Client: The target is a DUF3617 family protein from an unclassified Halomonas, possibly a single domain of it: MSRLNSLALLALLMPCTLWAQDDFQSGLWRVDMTTFNLPRAEDDAPVSSATDTLCLTPEQAQSPQGVVQALWGQVSCNDVEIGYRDGGAKVSVACGEGDSAMRSVDTLTFDSPTAFISELKTDSHGYTAQTLSEYRWLASDC

The starting minibinder is: NKVVTFSFSEFAKTKDPEKKREQIKNLKKIFAQMFGADAGDDDEAFKAFFRFFVNRLMRYADAFADSDRDDVRDFFERFLRQ

A model of the two together, with the target as the first chain:
């Protein structure tokens, strides 16, 4: 009785229940990006806009860490810092040196398994740009 | 008065070097609108900006052949030497 309680019950409870839950839907996502110079008024026109797609693998869709890896995992800059918080994440990146340096902060808000938002603020040459990105799930297959 | 646009997936799929060059010129215009004309003339700053862009291309390149990824990287390096 006592040996079965200690080891067998822990082995039966641990891995299977935690692996069944995905925070996000995998597959094809649409991203709509809009960029502004800062500071700005609410009704200022954007500098640019873009639409693109992202493929999230099942592994990437399991967690906020998987999504951050999908967005930032290929970055080859020296100063990448990632902080996770309830319902979001913040990624800080610094690339380049001296007058050519760029510093970015990406603030992610995870709204639902099929929608999340990114606010990217980038500083370079005394200017600040803000890119607002809306991610929406489209389909299960890429 | 026209909003300049850029698509990462179209850039990765484009084989015509003249069309790729035009797409990069559009991206460079966006970069200069974001950070001023001095930034637009700063190749090291545009290279740093392009690293964020390359991260997105690498995601889309997993849906394309490895040669498409190499072509994008090689084209970008040649463009900056001009």
């Amino acid at each position: 009785m006592s040996r079965l309680n200690s080891l067998a019950l822990l082995a039966l409870l641990m891995p299977c229940t935690l692996w069944a839950q995905d925070d996000f839907q995998s597959g094809l996502w649409r991203v709509d990006m809009t960029t502004f110079n800062l500071p700005r008024a609410e009704d200022d026109a954007p500098v640019s806009s873009a639409t693109d797609t992202l493929c999230l693998t099942p592994e990437q869709a399991q967690s906020p860490q998987g999504v951050v890896q999908a967005l930032w995992g290929q970055v080859s800059c020296n100063d990448v810092e990632i902080g996770y918080r309830d319902g979001g994440a913040k990624v800080s990146v610094a690339c380049g040196e001296g007058d050519s340096a760029m510093r970015s902060v990406d603030t992610l808000t995870f709204d639902s398994p099929t929608a999340f938002i990114s606010e990217l603020k980038t500083d370079s040459h005394g200017y600040t740009a803000q890119t607002l990105s809306e991610y929406r799930w489209l389909a299960s297959d890429c | 008065n026209k909003v300049v646009t850029f698509s990462f997936s179209e850039f990765a799929k484009t084989k015509d070097p003249e069309k790729k060059r035009e797409q990069i010129k559009n991206l460079k215009k966006i970069f200069a609108q974001m950070f001023g004309a001095d930034a637009g003339d700063d190749d090291e700053a545009f290279k740093a900006f392009f690293r964020f862009f390359v991260n997105r291309l690498m995601r889309y390149a997993d849906a394309f052949a490895d040669s498409d990824r190499d072509d994008v990287r090689d084209f970008f390096e040649r463009f900056l030497r001009q």

Consultant: All the structures and outcomes we discuss are computed predictions, plausible but untested by experiment.

Client: What does I30A do to the binder?

Consultant: It ranks far lower than the starting design, which remains our baseline. Ile30, in the binder's second helix, rests against target Ser48. With alanine there, the model cannot place the binder reliably. The larger hydrophobic side chain probably fills space that a methyl group leaves empty, at the interface or within the binder itself.

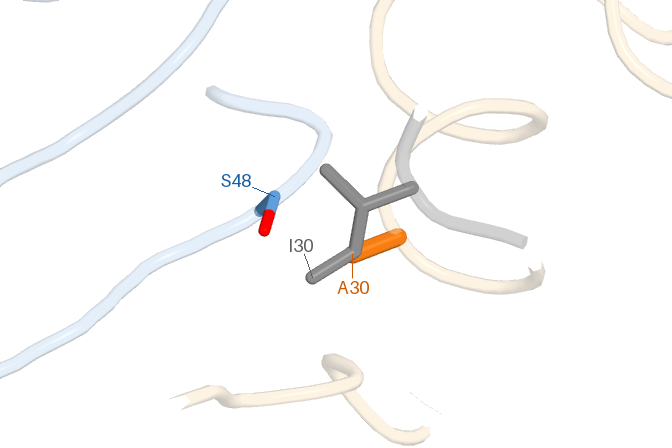
I30A beside target Ser48, with the old side chain in gray, the new one in orange and the target's residues in blue. Throughout, dashed lines are the polar contacts of just the one model drawn; the text follows the consensus of the predictions, so the two can differ.

Client: How about D62P, in the fifth helix?

Consultant: This is predicted to diminish binding sharply. Binder Asp62 has no consistent contact with the target, so lost contacts do not explain why the docking becomes uncertain. Proline lacks a backbone amide hydrogen and may distort the helix.

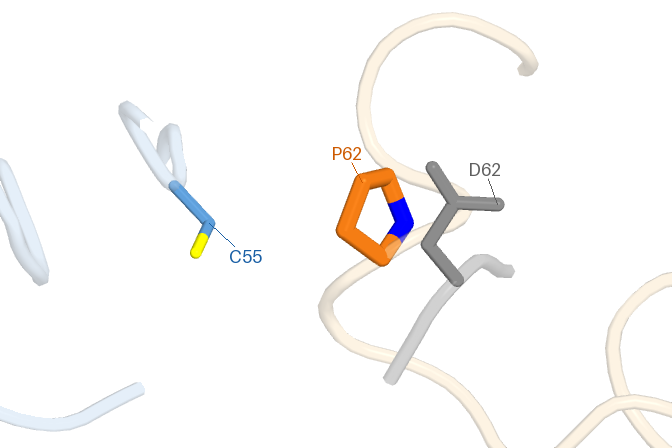
D62P with target Cys55.

Client: What if V4I and F52I go in together?

Consultant: That mutant ranks higher and becomes the baseline. In the binder's fourth helix, Phe52 lies against target Trp72 and Cys95. Ile52 keeps both and adds Val93, Met102 and Ser104, suggesting that a compact, branched side chain fits this largely hydrophobic patch well. Position 4, in the binder's opening loop, only grazes the target before and after. Elsewhere, binder Phe53 gains target Leu120, while binder Met58 loses target Gln74 and binder Tyr60 loses its hydrogen bond to the backbone of target Thr53. Neither mutation can take the credit alone.

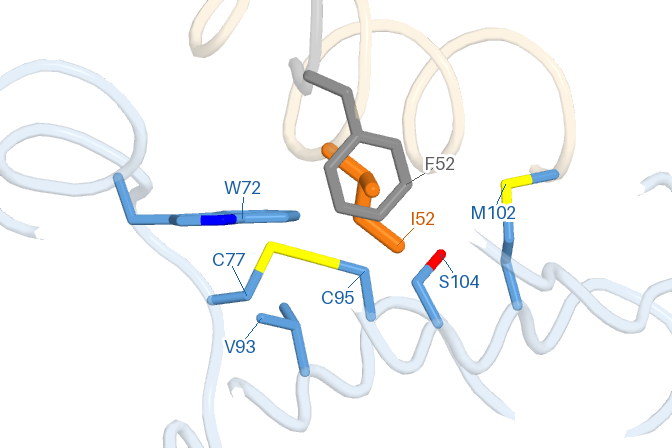
F52I among target Trp72, Cys77, Val93, Cys95, Met102 and Ser104.

Client: And A45Y on that baseline?

Consultant: It ranks much lower, with no dependable binding arrangement. Binder Ala45, in the fourth helix, sits against Ser100 in a target loop. I infer that this close approach leaves too little room for an aromatic ring.

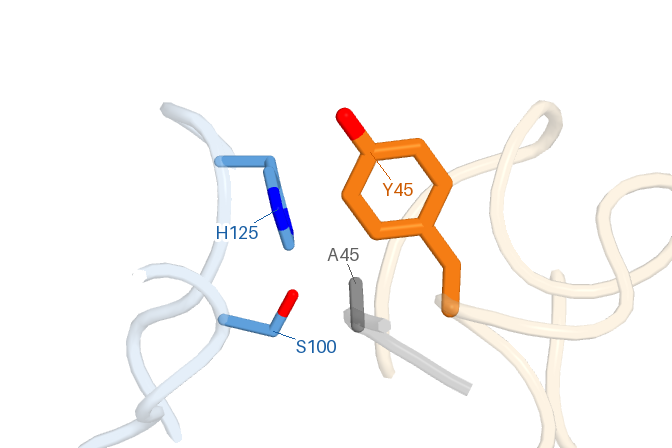
A45Y near target Ser100 and His125.

Client: Suppose we take A45E with F53Q.

Consultant: The pair is predicted to diminish binding greatly, and the complex becomes uncertain. Glutamate brings bulk and charge to where binder Ala45 meets target Ser100, which fits the idea of limited room. But glutamine also replaces binder Phe53, whose ring covers target Leu120 and Thr122, with a polar group. Either could be responsible.

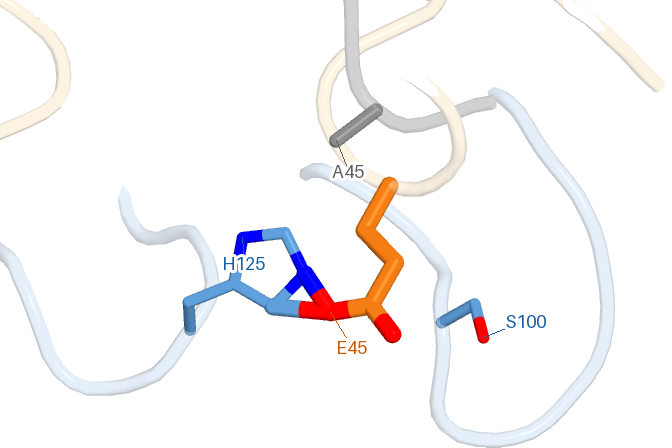
A45E near target Ser100 and His125.

Client: What happens with D38P?

Consultant: It ranks far below the baseline. Asp38, in the binder's third helix, only brushes target His125, yet the proline mutant has no trustworthy placement. Restricting the backbone, or removing the charge, may unsettle the segment facing that histidine.

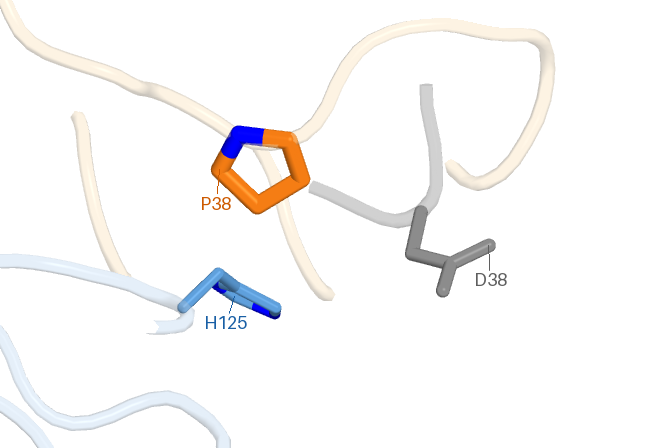
D38P near target His125, with the mutant overlaid on the baseline's pose.

Client: How do G36I and D42K fare together?

Consultant: Predicted binding is greatly diminished, and no clear docking emerges. Binder Gly36, in a loop, lightly touches target Tyr127 and may need a backbone shape that isoleucine resists. Binder Asp42, also in a loop, hydrogen-bonds to target Ser100 and His125 and lies against the histidine. Lysine reverses its charge and cannot accept those bonds. The two effects cannot be separated here.

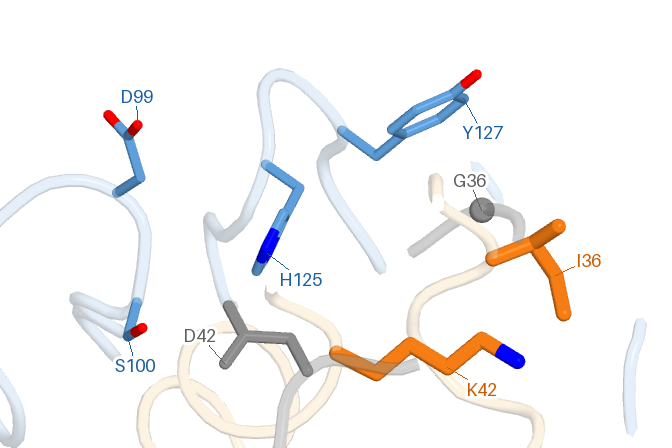
D42K and G36I with target Asp99, Ser100, His125 and Tyr127, the mutant overlaid on the baseline's pose.

Client: What about A39S?

Consultant: This mutant ranks lower. Binder Ala39, in the third helix, nestles against target His125, and with serine the binder's position is in doubt. A methyl group may suit that ring better than a hydroxyl does, and serine also supports helices less well.

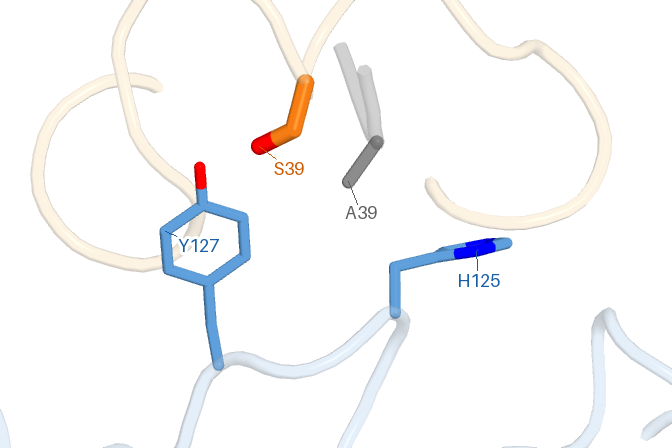
A39S beside target His125 and Tyr127.

Client: And S7D, in the binder's first strand?

Consultant: It is predicted to boost binding, so Asp7 joins the baseline. Binder Ser7 makes no lasting contact, and aspartate only skims target Thr51. That hardly explains the gain, though an indirect effect on how the strand sits is possible.

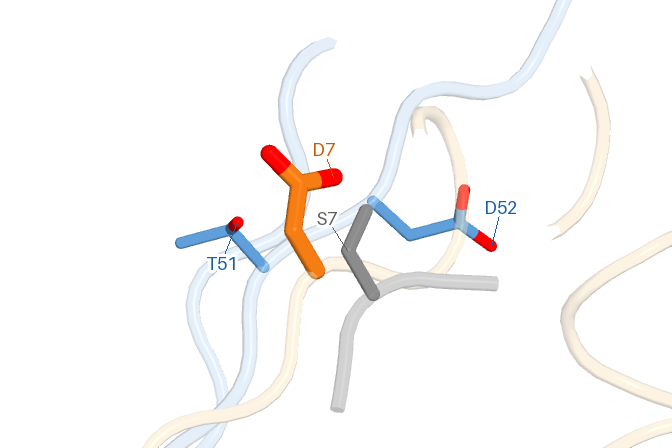
S7D near target Thr51 and Asp52.

Client: What does D7F do at the same spot?

Consultant: It ranks far lower. Binder Asp7's light touch on target Thr51 gives way to a complex the model cannot resolve with confidence. Since serine and aspartate are both accommodated, the position seems to prefer a small polar side chain to a large hydrophobic ring.

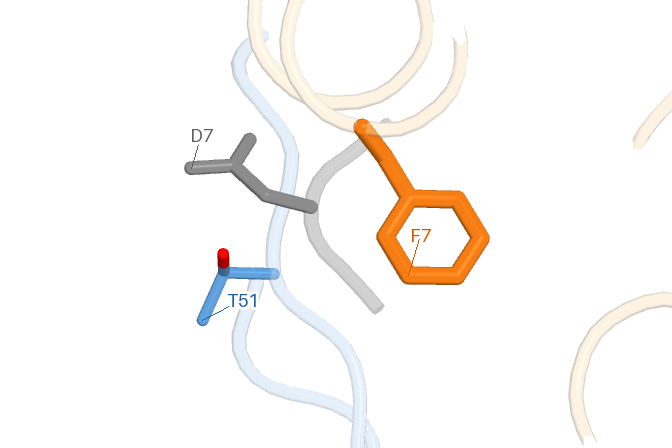
D7F beside target Thr51, with the mutant overlaid on the baseline's pose.

Client: What about D7S combined with F8M?

Consultant: Together they are predicted to diminish binding. Binder Phe8, in the first helix, contacts target Met33, Ala50 and Asp52 and forms a backbone hydrogen bond with Thr51. Met8 has only a backbone hydrogen bond to target Asp52, and Ser7 grazes target Thr51 and Asp52. Binder Ile4 and Phe6 lose their backbone pairing with target Ser49, and binder Val3 leaves target Pro46. Binder Ile4 instead bonds to target Ser48, and binder Asp42 settles against target Ser100. The ring may help hold the strands in register, but this mutant also undoes the favorable S7D, so F8M cannot be blamed alone.

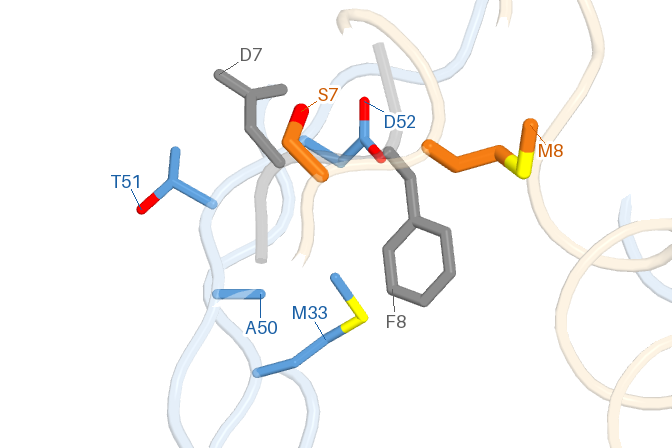
F8M and D7S with target Met33, Ala50, Thr51 and Asp52.

Client: How does F35Q with R59Y turn out?

Consultant: It ranks much lower and lacks a reliable pose. Phe35, in the binder's second helix, spreads across target Met102, Thr122, Ser124, Tyr127 and Ala129, a surface that glutamine would probably cover poorly. Binder Arg59, in the fifth helix, touches target Ala70, and tyrosine removes its charge and flexibility. Losing the phenylalanine is a plausible cause, but it is not isolated.

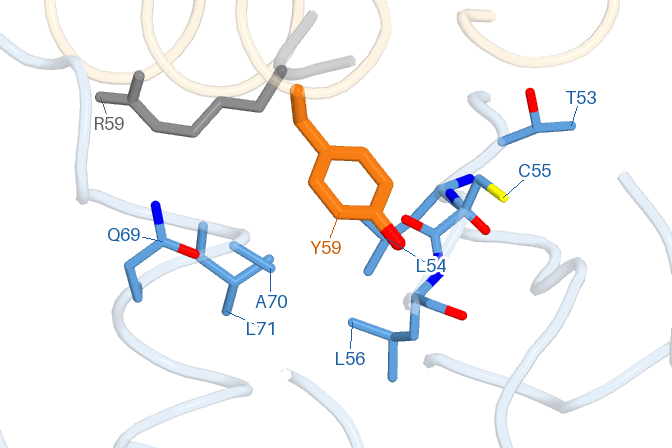
R59Y near target Thr53, Leu54, Ala70 and Leu71, with the mutant overlaid on the baseline's pose.

Client: And I52L?

Consultant: A steep drop in binding is predicted. Binder Ile52 sits against target Trp72, Cys95, Met102 and Ser104, whereas Leu52 meets Ala129 instead, suggesting that the binder has shifted. Binder Val3, Arg51 and Leu57 also lose target Pro46, Cys77 and Met33, respectively. Leucine matches isoleucine in size but branches farther from the backbone. Because phenylalanine also occupies the original patch, I suspect the particular shape of leucine rather than a strict need for branching near the backbone.

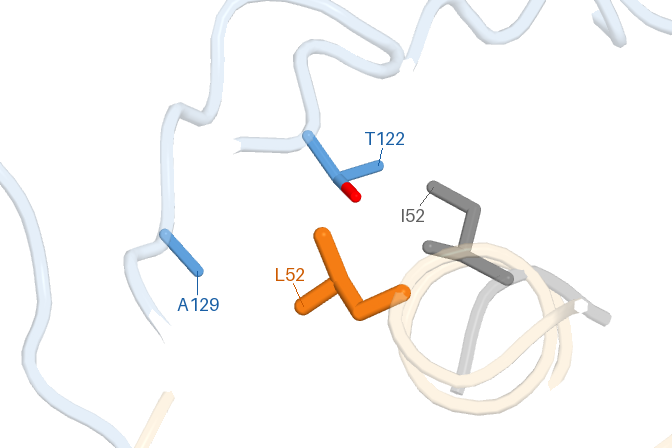
I52L with target Thr122 and Ala129, the baseline binder overlaid on the mutant's pose.

Client: What comes of I4Y plus N55D?

Consultant: The mutant falls far down the ranking, its placement uncertain. Binder Ile4 pairs through its backbone with target Ser49. Tyrosine could in principle do the same, but its bulk may disturb the chain. Binder Asn55, in a loop, makes only glancing contact with target Gln74 and Val75, and aspartate adds a charge there. The contacts single out neither mutation.

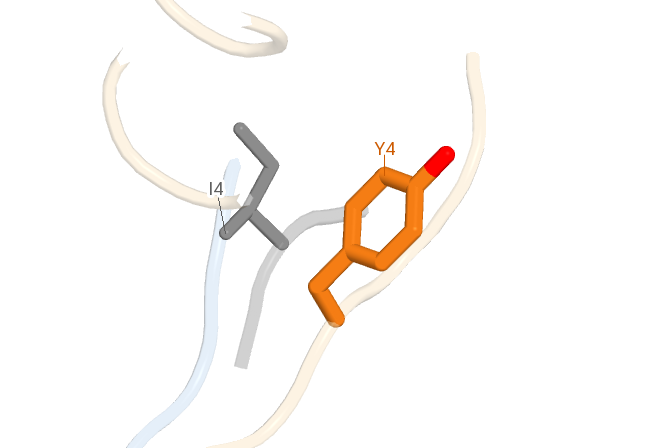
I4Y, with no target residue close enough to be drawn.

Client: And I4T alongside F6L?

Consultant: This ranks lower. The backbone hydrogen bonds persist, from binder position 4 to target Ser49 and from binder position 6, in the strand, to target Ser49 and Thr51. The contacts therefore leave the drop unexplained. Smaller side chains might support the strand less well.

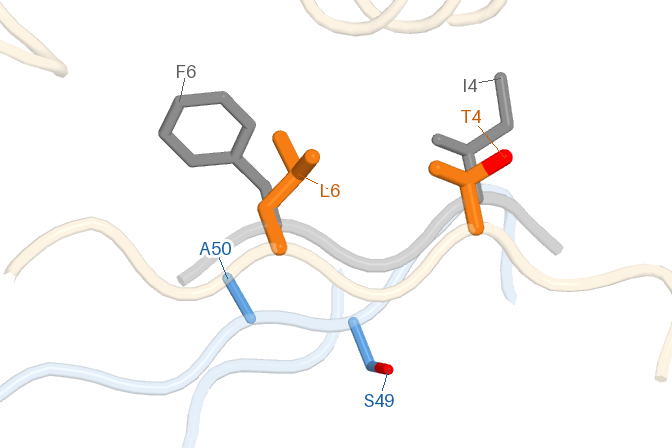
F6L and I4T beside target Ser49 and Ala50.

Client: What do L57R and R69Q do together?

Consultant: They are predicted to boost binding, and both enter the baseline. Binder Leu57, in a loop, touches target Met33. Arg57 instead forms a salt bridge with target Asp52, hydrogen-bonds to Tyr135 and lies along Leu71. Arginine seems suited to this mixed surface, having a nonpolar stem and a charged tip. In the binder's sixth helix, Arg69 has no regular contact and Gln69 just reaches target Ser76. Binder Arg59 gains a hydrogen bond to the backbone of target Thr53, and binder Ala61 meets target Gln74, while binder Arg56 gives up side-chain contact with target Leu71 and a salt bridge with target Asp106. The contacts point toward L57R, though its effect is not isolated.

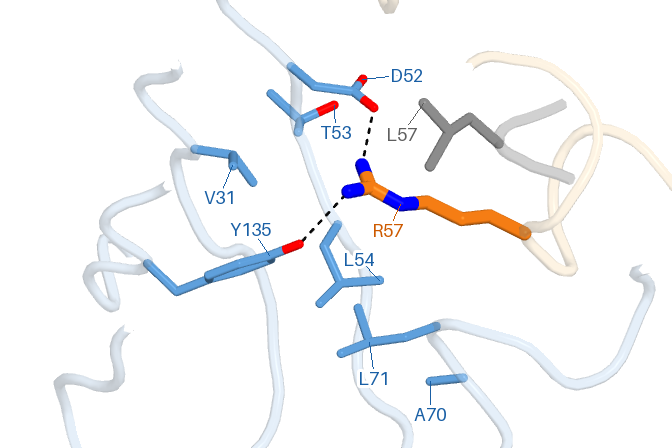
L57R among target Asp52, Leu71, Tyr135 and their neighbors, the previous binder overlaid on the mutant's pose.

Client: How about M34Y with I52Y?

Consultant: That ranks far lower, without a convincing docked structure. Binder Met34, in the second helix, lies against target Thr35 and Ala129, where a rigid ring may not fit. Tyr52 would bring a hydroxyl into the patch around target Trp72, Val93, Cys95 and Met102. Phenylalanine is accommodated there, so the ring alone is an unlikely explanation, and M34Y could account for the drop.

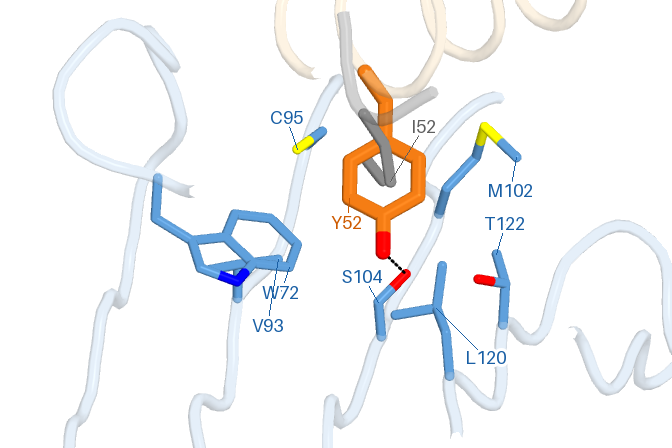
I52Y among target Trp72, Val93, Cys95, Met102, Ser104, Leu120 and Thr122.

Client: Which design comes out best overall?

Consultant: The baseline carrying V4I, S7D, F52I, L57R and R69Q. It ranks far higher than the start, and its interface is confidently predicted. Its sequence is: NKVITFDFSEFAKTKDPEKKREQIKNLKKIFAQMFGADAGDDDEAFKAFFRIFVNRRMRYADAFADSDQDDVRDFFERFLRQ

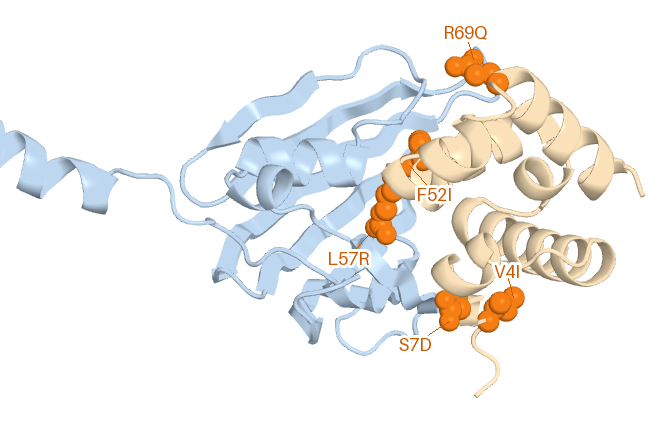
The whole final complex, with the target in pale blue, the binder in pale orange and the side chains that differ from the start as orange spheres.

Client: So what does this target want from a binder?

Consultant: The predictions favor backbone pairing of binder Ile4, Phe6 and Phe8 with target Ser49 and Thr51, with the Phe8 ring against target Met33 and a small polar residue, preferably aspartate, at binder position 7.

They also favor a close-fitting hydrophobic face. Binder Ile52 fills the patch around target Trp72, Val93 and Met102, and binder Phe31, Phe35 and Phe49 gather around that same methionine. Binder Phe53 covers target Leu120, binder Met34 meets target Ala129, and binder Ile30 meets target Ser48.

Around that face, the preferred designs keep alanines at binder positions 39 and 45, with Asp42 hydrogen-bonding to target Ser100 and His125. Binder Arg57 and Arg59 supply positive charge opposite target Asp52. Several of these preferences rest on paired mutations or on contacts alone, so they are tentative.

The predictions argue against proline at binder positions 38 and 62, bulk at 7 and 45, serine at 39, trimming Ile30, and leucine at 52. Here, even side chains of the same size are not necessarily interchangeable.